# Fitting a minibinder to a Shewanella tetratricopeptide repeat protein

The surface this binder covers is built mostly from helices, with exposed aliphatic and aromatic side chains set among polar and charged ones. It belongs to a tetratricopeptide repeat protein from Shewanella, and the sequence shown may be just one domain. None of these binders has been made or assayed: every structure and every effect on binding is computed.

Target sequence: MADYNVDYLLVADINKGQKLAEKNPDDPLVLLGLAQSYIDGGLYKDAIETLDQLLVINSENTEALGLKASSMYYRDGRVINMDTSLVIARALTLHHEELNTRLLIANDAYLNGNYQKAIDNWNIVLTNKVQVFNRDAINFAIEKSKQKLTQVGFD

Starting binder, 88 residues: EEEEEEELLIELFIYFINYVSLFPGAGADDDDDANVDEELIRELFEVFSDIEDDPSDTRNYRRFQRVLRRLQRRRRGDSDDLFEEEEE

The two are predicted to dock like this:
């Protein structure tokens, strides 16, 4: 109904990312940041194009693969179809605990009421020793899913 | 309706977890910036709990957005001299 503040900030973040990418077109961190800005703005096609650019530079960048799978998921209306499953499989083959990929699986599970599957995947994220992420956020998500299991049971 | 509020809560939850999980917290970097981010993230947890307790209270959604935007700016804006945004 009214998301005016969200729209302003999203445009500003995207413009900053685009300018940084113009200055640093081969910097993976810059490209990841731009892709994330596109994702935050719901511009999943642009995010995928940016991540594909990064994957040309390094085809085994697991963070880019995870963000690409997530972008495809939202682009396609929150479904994990065959193409998205293949990207997920590639990311997890290279890095079993890859943050963006495991978040995608857990969030999809939560959205569909599969709270135990969501918990299982968030626990896998907690074993990640390579990527930096907010552990309190993951524990919060796990606790909410445990509460949901207690409230609804199995139906 | 409550069904629409529940769906909105689920979407806010997923968005919140996705975004906050990718934002470095305490222990990732040993400086004062990490402590500020941790406090903002803790505030987001509190506001989300307040939203859950009363989903019809729009004041908490605005507060959630404001804190979230501060985190977004800190993640991106501290290194960009092209766009210096006013805080407040």

In the starting model, the binder's first helix lays Phe13, Ile14, Phe16 and Ile17 against a patch that includes the target's Tyr110, Leu111, Phe140 and Ala141. Its second helix also covers Phe140, while its third reaches the target's Val6, Leu9 and Asp13. Each variant is built on the running best and compared with it. Substitutions always refer to the binder.

## 1. Q72K and D80R

With Q72K and D80R in the third helix, predicted affinity is about the same. Position 72 has no lasting contact with the target as either glutamine or lysine. Asp80 has none either, whereas Arg80 lies against the target's Lys16. Packing between long side chains can help, but both are positive, so the effects may offset each other. The starting design remains the running best.

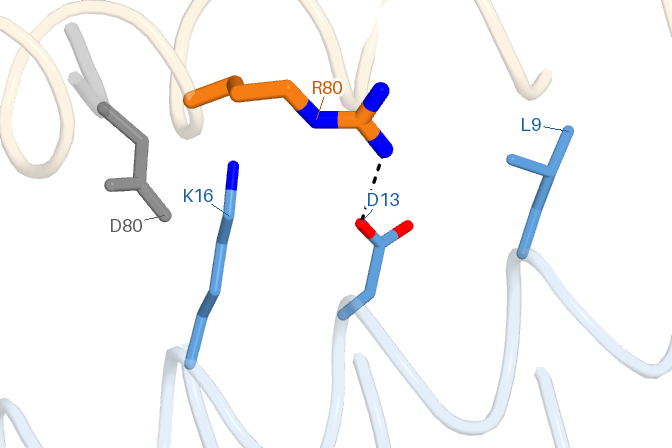
D80R is shown with the target's Leu9, Asp13 and Lys16, with the old side chain in gray, the new one in orange and target residues in blue. The close-ups each come from a single predicted structure, whose polar contacts are dashed; a bond that most other predictions lack is treated as absent in the text.

## 2. E11A and F23W

Combining E11A and F23W leaves predicted affinity essentially unchanged. Glu11, in the first helix, forms a salt bridge with the target's Arg78, which alanine cannot keep. In the loop after that helix, Trp23 only grazes the target's Asn134, just as Phe23 does. The salt bridge seems dispensable, perhaps because water competes well for exposed charges. Neither substitution is kept.

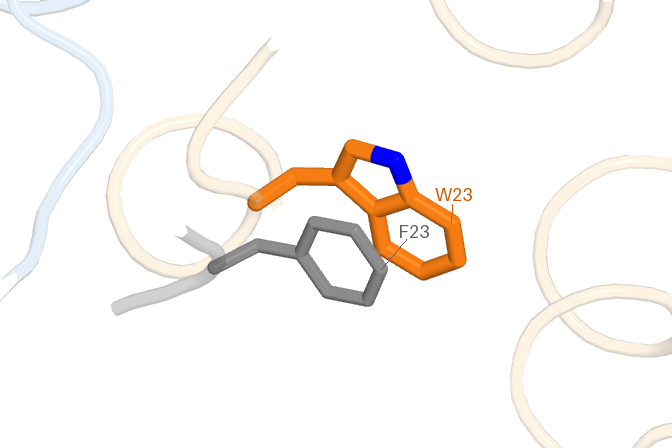
F23W is shown alone, with no target residue near enough to be drawn.

## 3. I14L and F45Y

The pair I14L and F45Y makes little difference to predicted affinity. Leu14 retains isoleucine's contacts with the target's Asn107 and Leu111 and adds Tyr110. In the second helix, Tyr45 stays on the target's Phe140 but gives up the contacts Phe45 makes with Asp136 and Ala137.

Elsewhere, the binder's Phe13 leaves the target's Trp122, and its Arg69 reaches Leu10. The binder's Asp78 gains a salt bridge with the target's Lys16 but also nears the like-charged Asp13. Gains and losses may balance, and the running best stays.

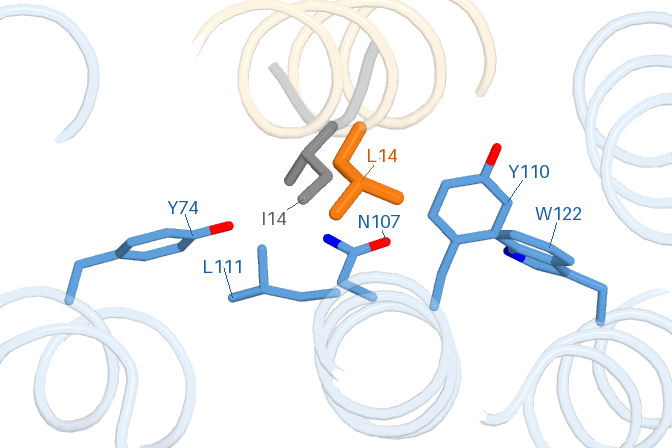
I14L is shown with the target's Tyr74, Asn107, Tyr110, Leu111 and Trp122.

## 4. E6Q and F16Y

Predicted affinity is lower with E6Q and F16Y, both in the first helix. Beforehand, Glu6 forms a salt bridge with the target's Lys148 and Phe16 rests on its Phe140. The variant cannot be placed reliably on the target, so its new contacts are unknown. Glutamine removes a complementary charge, and tyrosine may bring a hydroxyl into a spot that offers it no partner. Either could be responsible, and both are dropped.

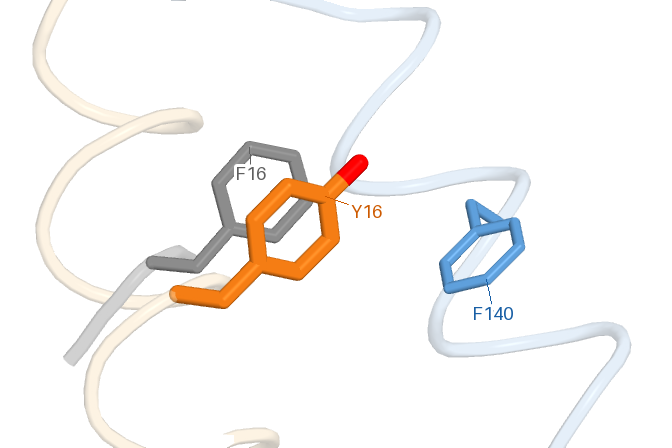
F16Y is shown with the target's Phe140.

## 5. I17Y and R75L

Introducing I17Y and R75L gives lower predicted affinity. Ile17, in the first helix, sits against the target's small Ala141, while Arg75, in the third, makes no persistent contact. No dependable bound structure emerges. A plausible reading is that tyrosine is too bulky where the binder's helix lies so close to the target, although this pair alone cannot establish that. The starting design is retained.

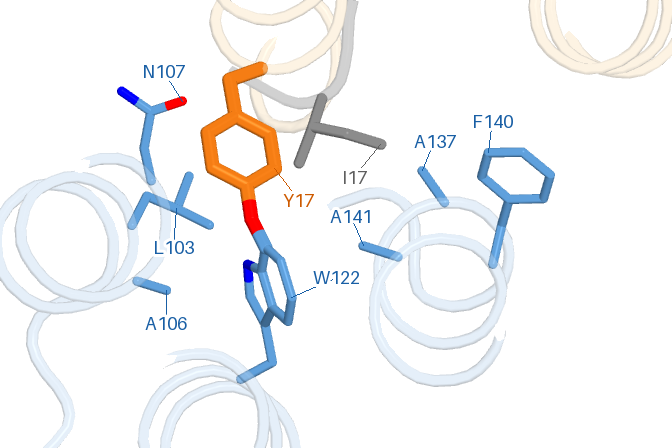
I17Y is shown among the target's Leu103, Ala106, Asn107, Trp122, Ala137, Phe140 and Ala141.

## 6. E11D and R73H

For E11D with R73H, predicted affinity holds roughly level. Asp11 is shorter than glutamate but still pairs with the target's Arg78. In the third helix, His73 lies on the target's Leu9, as Arg73 does. Both interactions survive, which fits the outcome, and the substitutions are set aside.

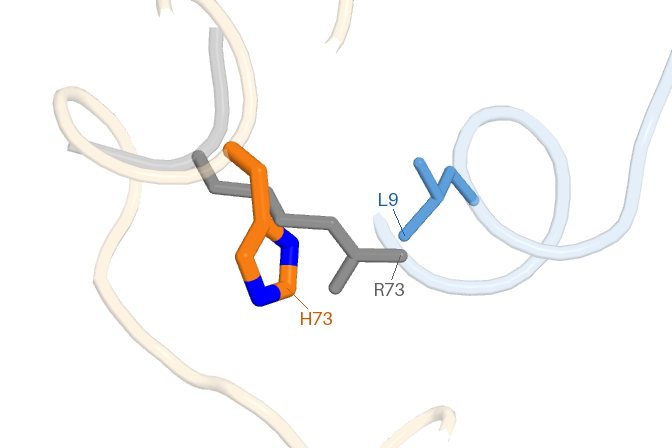
R73H is shown with the target's Leu9.

## 7. Q65E and R73Y

Q65E and R73Y produce no appreciable shift in predicted affinity. Position 65, in the third helix, has no regular target partner before or after. Tyr73 takes over the contact with the target's Leu9. Arginine, histidine and tyrosine all offer a flat group that can rest on a leucine, which may be all this site asks for. The running best is unchanged.

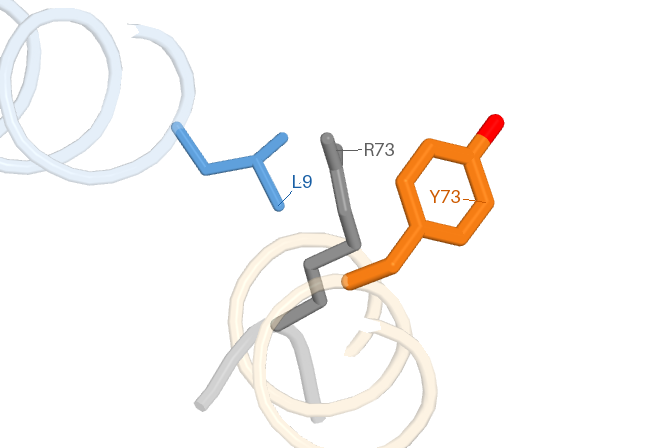
R73Y is shown with the target's Leu9.

## 8. R69Y and R75L

Predicted affinity stays about where it was with R69Y and R75L. Arg69, in the third helix, touches the target's Val6 and Leu9, while Tyr69 keeps only Leu9. Leu75, like Arg75, has no stable contact. Because R75L is tolerated here, I17Y becomes the likelier cause of the decline in variant 5. Neither substitution goes forward.

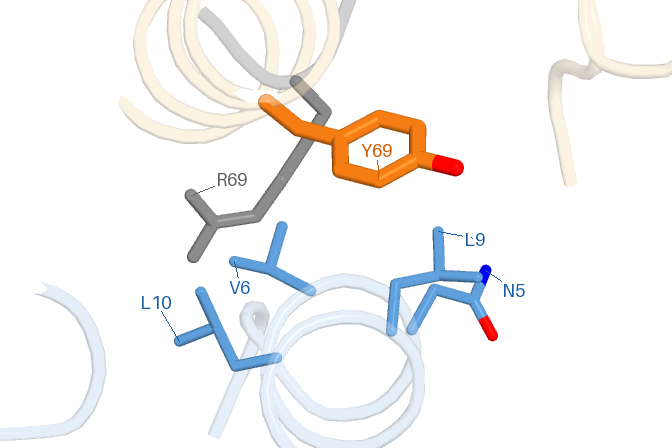
R69Y is shown with the target's Asn5, Val6, Leu9 and Leu10.

## 9. A28I and L82K

A variant carrying A28I and L82K has much the same predicted affinity. Ile28, in a loop, brushes the target's Val132, with which alanine has no sustained contact. Position 82, in the third helix, stays unengaged, and the binder's Phe45 loses touch with the target's Asp136. These changes appear too marginal to matter, and the starting design stays.

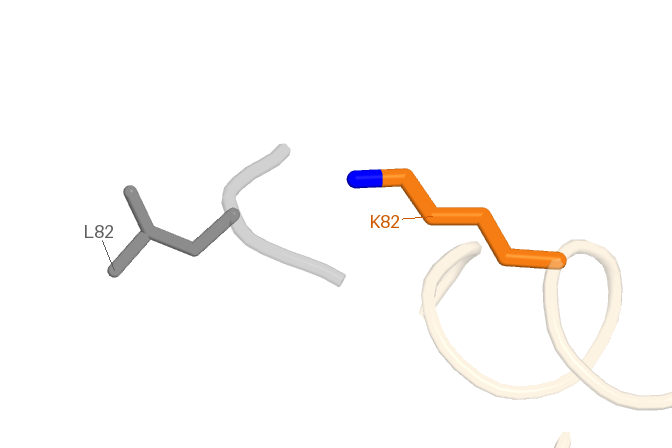
L82K is shown with the old binder laid onto the new pose and no target residue near enough to be drawn.

## 10. E11K and R69K

After E11K and R69K, predicted affinity is again similar. Lys11 lies against the target's Arg78, replacing a salt bridge with neighboring positive charges. Lys69 loses arginine's contacts with the target's Val6 and Leu9. Both changes look unfavorable on paper, so their tolerance suggests that neither original interaction contributes much. They are not kept.

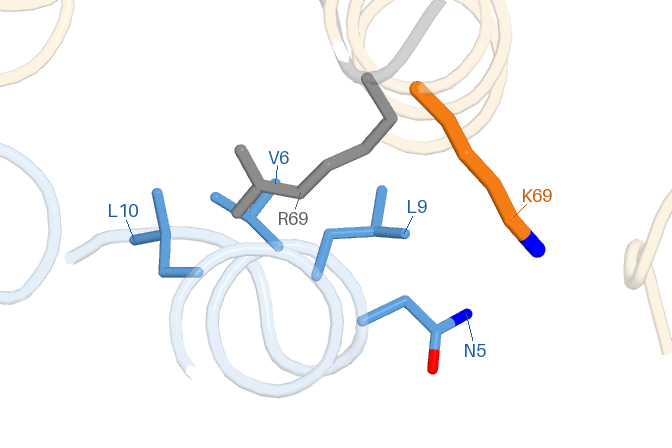
R69K is shown with the target's Asn5, Val6, Leu9 and Leu10.

## 11. I14V and V67I

With I14V and V67I, predicted affinity is much higher. Val14 keeps the contacts with the target's Asn107 and Leu111 and also meets Tyr110. Position 67, in the third helix, has no consistent target contact either way, and the binder's Val20 loses its contact with the target's Asn134.

The contacts do not explain so large a gain, since Leu14 also reaches Tyr110 in variant 3 without benefit. A smaller residue at 14 may let the helix seat better, or Ile67 may improve the binder's own packing. Both are carried forward in the new running best.

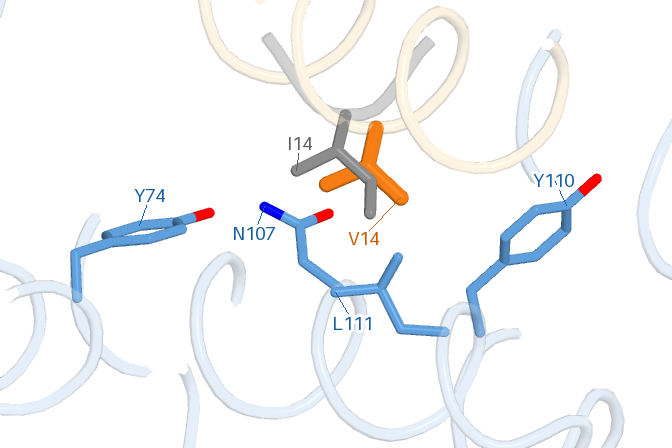
I14V is shown with the target's Tyr74, Asn107, Tyr110 and Leu111.

## 12. L22N and F45Q

L22N together with F45Q makes predicted affinity much lower. Leu22, at the end of the first helix, packs against the target's Leu99, whereas Asn22 only skims Gln36, Leu99, Asn100 and Leu103. Gln45 keeps the target's Phe140 but loses Asp136 and Ala137. New packing of the binder's Glu11 on Arg78 and its Phe48 on Lys144 does not compensate.

Both substitutions put polar amides against largely nonpolar surface, probably weakening hydrophobic burial. Tyr45 loses the same contacts in variant 3 at no evident cost, so the missing ring, the change at 22, or both are more likely to blame. Both are discarded.

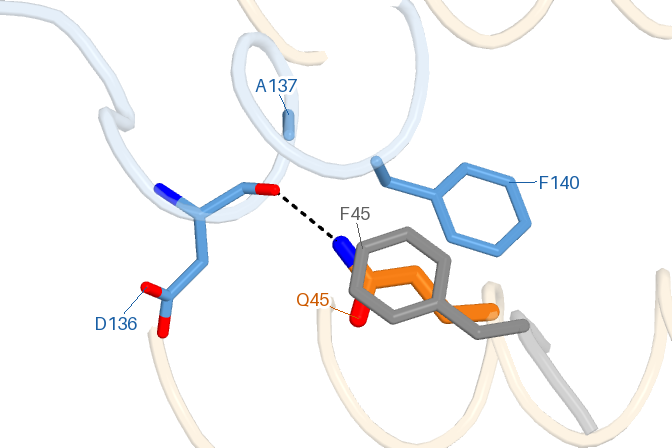
F45Q is shown with the target's Asp136, Ala137 and Phe140.

## 13. F23V and R69Q

Predicted affinity is higher for F23V with R69Q. In the running best, Phe23 has no firm target contact, but Val23 makes a backbone hydrogen bond with the target's Asn134. The smaller side chain may let the loop settle closer, as tryptophan apparently does not. Arg69 by now only grazes the target's Val6 and Leu9, and Gln69 has no lasting contact. The hydrogen bond is an attractive explanation, though the two effects are not separated. This variant becomes the running best.

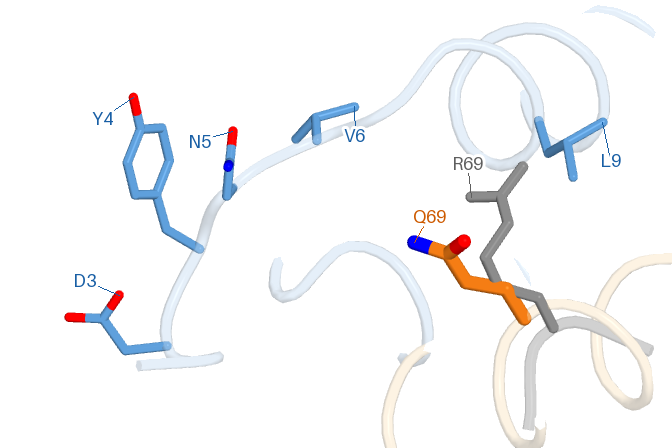
R69Q is shown with the target's Asp3, Tyr4, Asn5, Val6 and Leu9.

## 14. F13D and F16L

The substitutions F13D and F16L lead to much lower predicted affinity. Phe13 nestles among the target's Tyr110, Phe140, Ala141 and Lys144, with Phe16 also on Phe140. Without them, the model finds no trustworthy binding arrangement. Aspartate would put a charge on mostly hydrophobic surface, and leucine lacks a flat aromatic face, so either or both could undermine the interface. The running best keeps its phenylalanines.

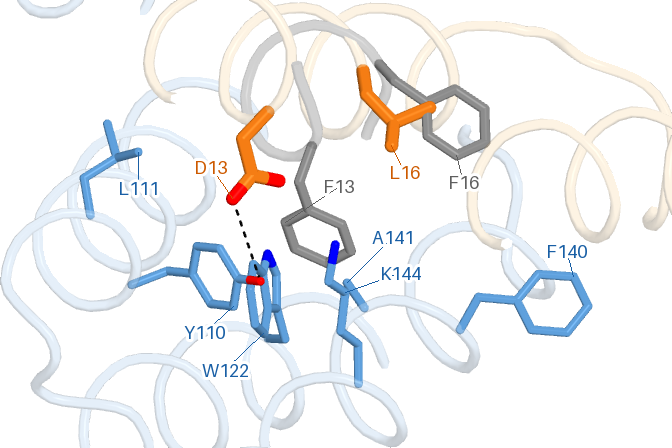
F13D and F16L are shown with the target's Tyr110, Leu111, Trp122, Phe140, Ala141 and Lys144.

## 15. V14A and V36K

V14A and V36K yield higher predicted affinity. Val14 touches the target's Asn107 and Leu111 in the running best, while Ala14 touches only Leu111. The binder's Asn18 also loses its hydrogen bond to Asn107. Position 36, in the second helix, has no steady partner as valine or lysine. These losses do not account for an improvement. Less bulk at 14 may again ease the fit, but Lys36 could contribute indirectly. Both are kept.

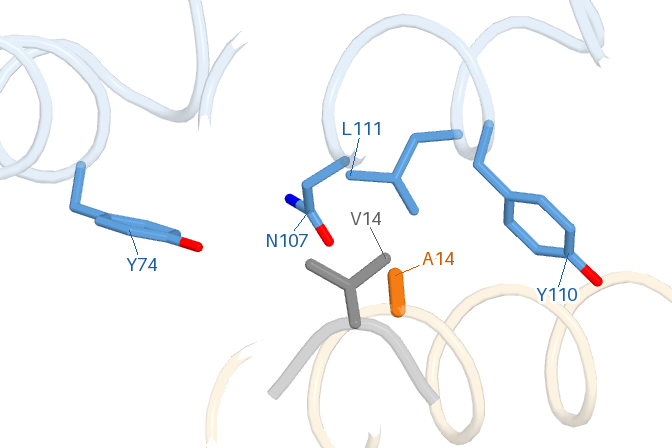
V14A is shown with the target's Tyr74, Asn107, Tyr110 and Leu111.

## The resulting design

Variant 15 is the best overall. It differs from the start by I14A, F23V, V36K, V67I and R69Q, its predicted affinity is much higher, and its interface is modelled with confidence.

Final binder: EEEEEEELLIELFAYFINYVSLVPGAGADDDDDANKDEELIRELFEVFSDIEDDPSDTRNYRRFQRILQRLQRRRRGDSDDLFEEEEE

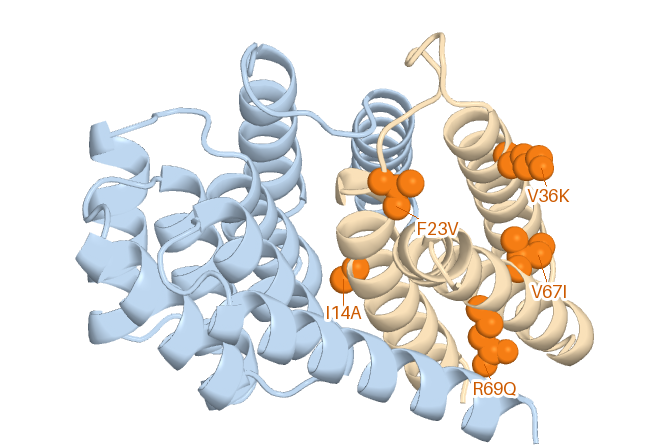
The whole final complex is shown with the target in pale blue, the binder in pale orange and side chains that differ from the start as orange spheres.

## What this target wants from a binder

The predictions favor hydrophobic coverage of the target's Phe140 and its neighbors. In the final model, the binder's Phe13, Phe16, Ile17, Phe45 and Phe48 all meet that ring. Ile10 covers the target's Tyr110 and Leu111, Val20 its Ala137, and Leu22 its Leu99 and Leu103. The results support phenylalanine at 13 and 16, an aromatic ring at 45, and aliphatic side chains at 17 and 22.

Small residues appear preferable at binder position 14, facing the target's Leu111, and at 23, where the backbone can join Ser21 in hydrogen bonding to the target's Asn134. At the edge, the binder's Glu6 and Glu52 pair with the target's Lys148 and Lys144 and are sensible to retain. Binder positions 11, 69 and 73 accept varied chemistry.

The predictions argue against charged or amide side chains in the hydrophobic patch, and against tyrosine at 16 or 17. Because every variant changes two residues, these preferences are inferences from pairs rather than isolated effects.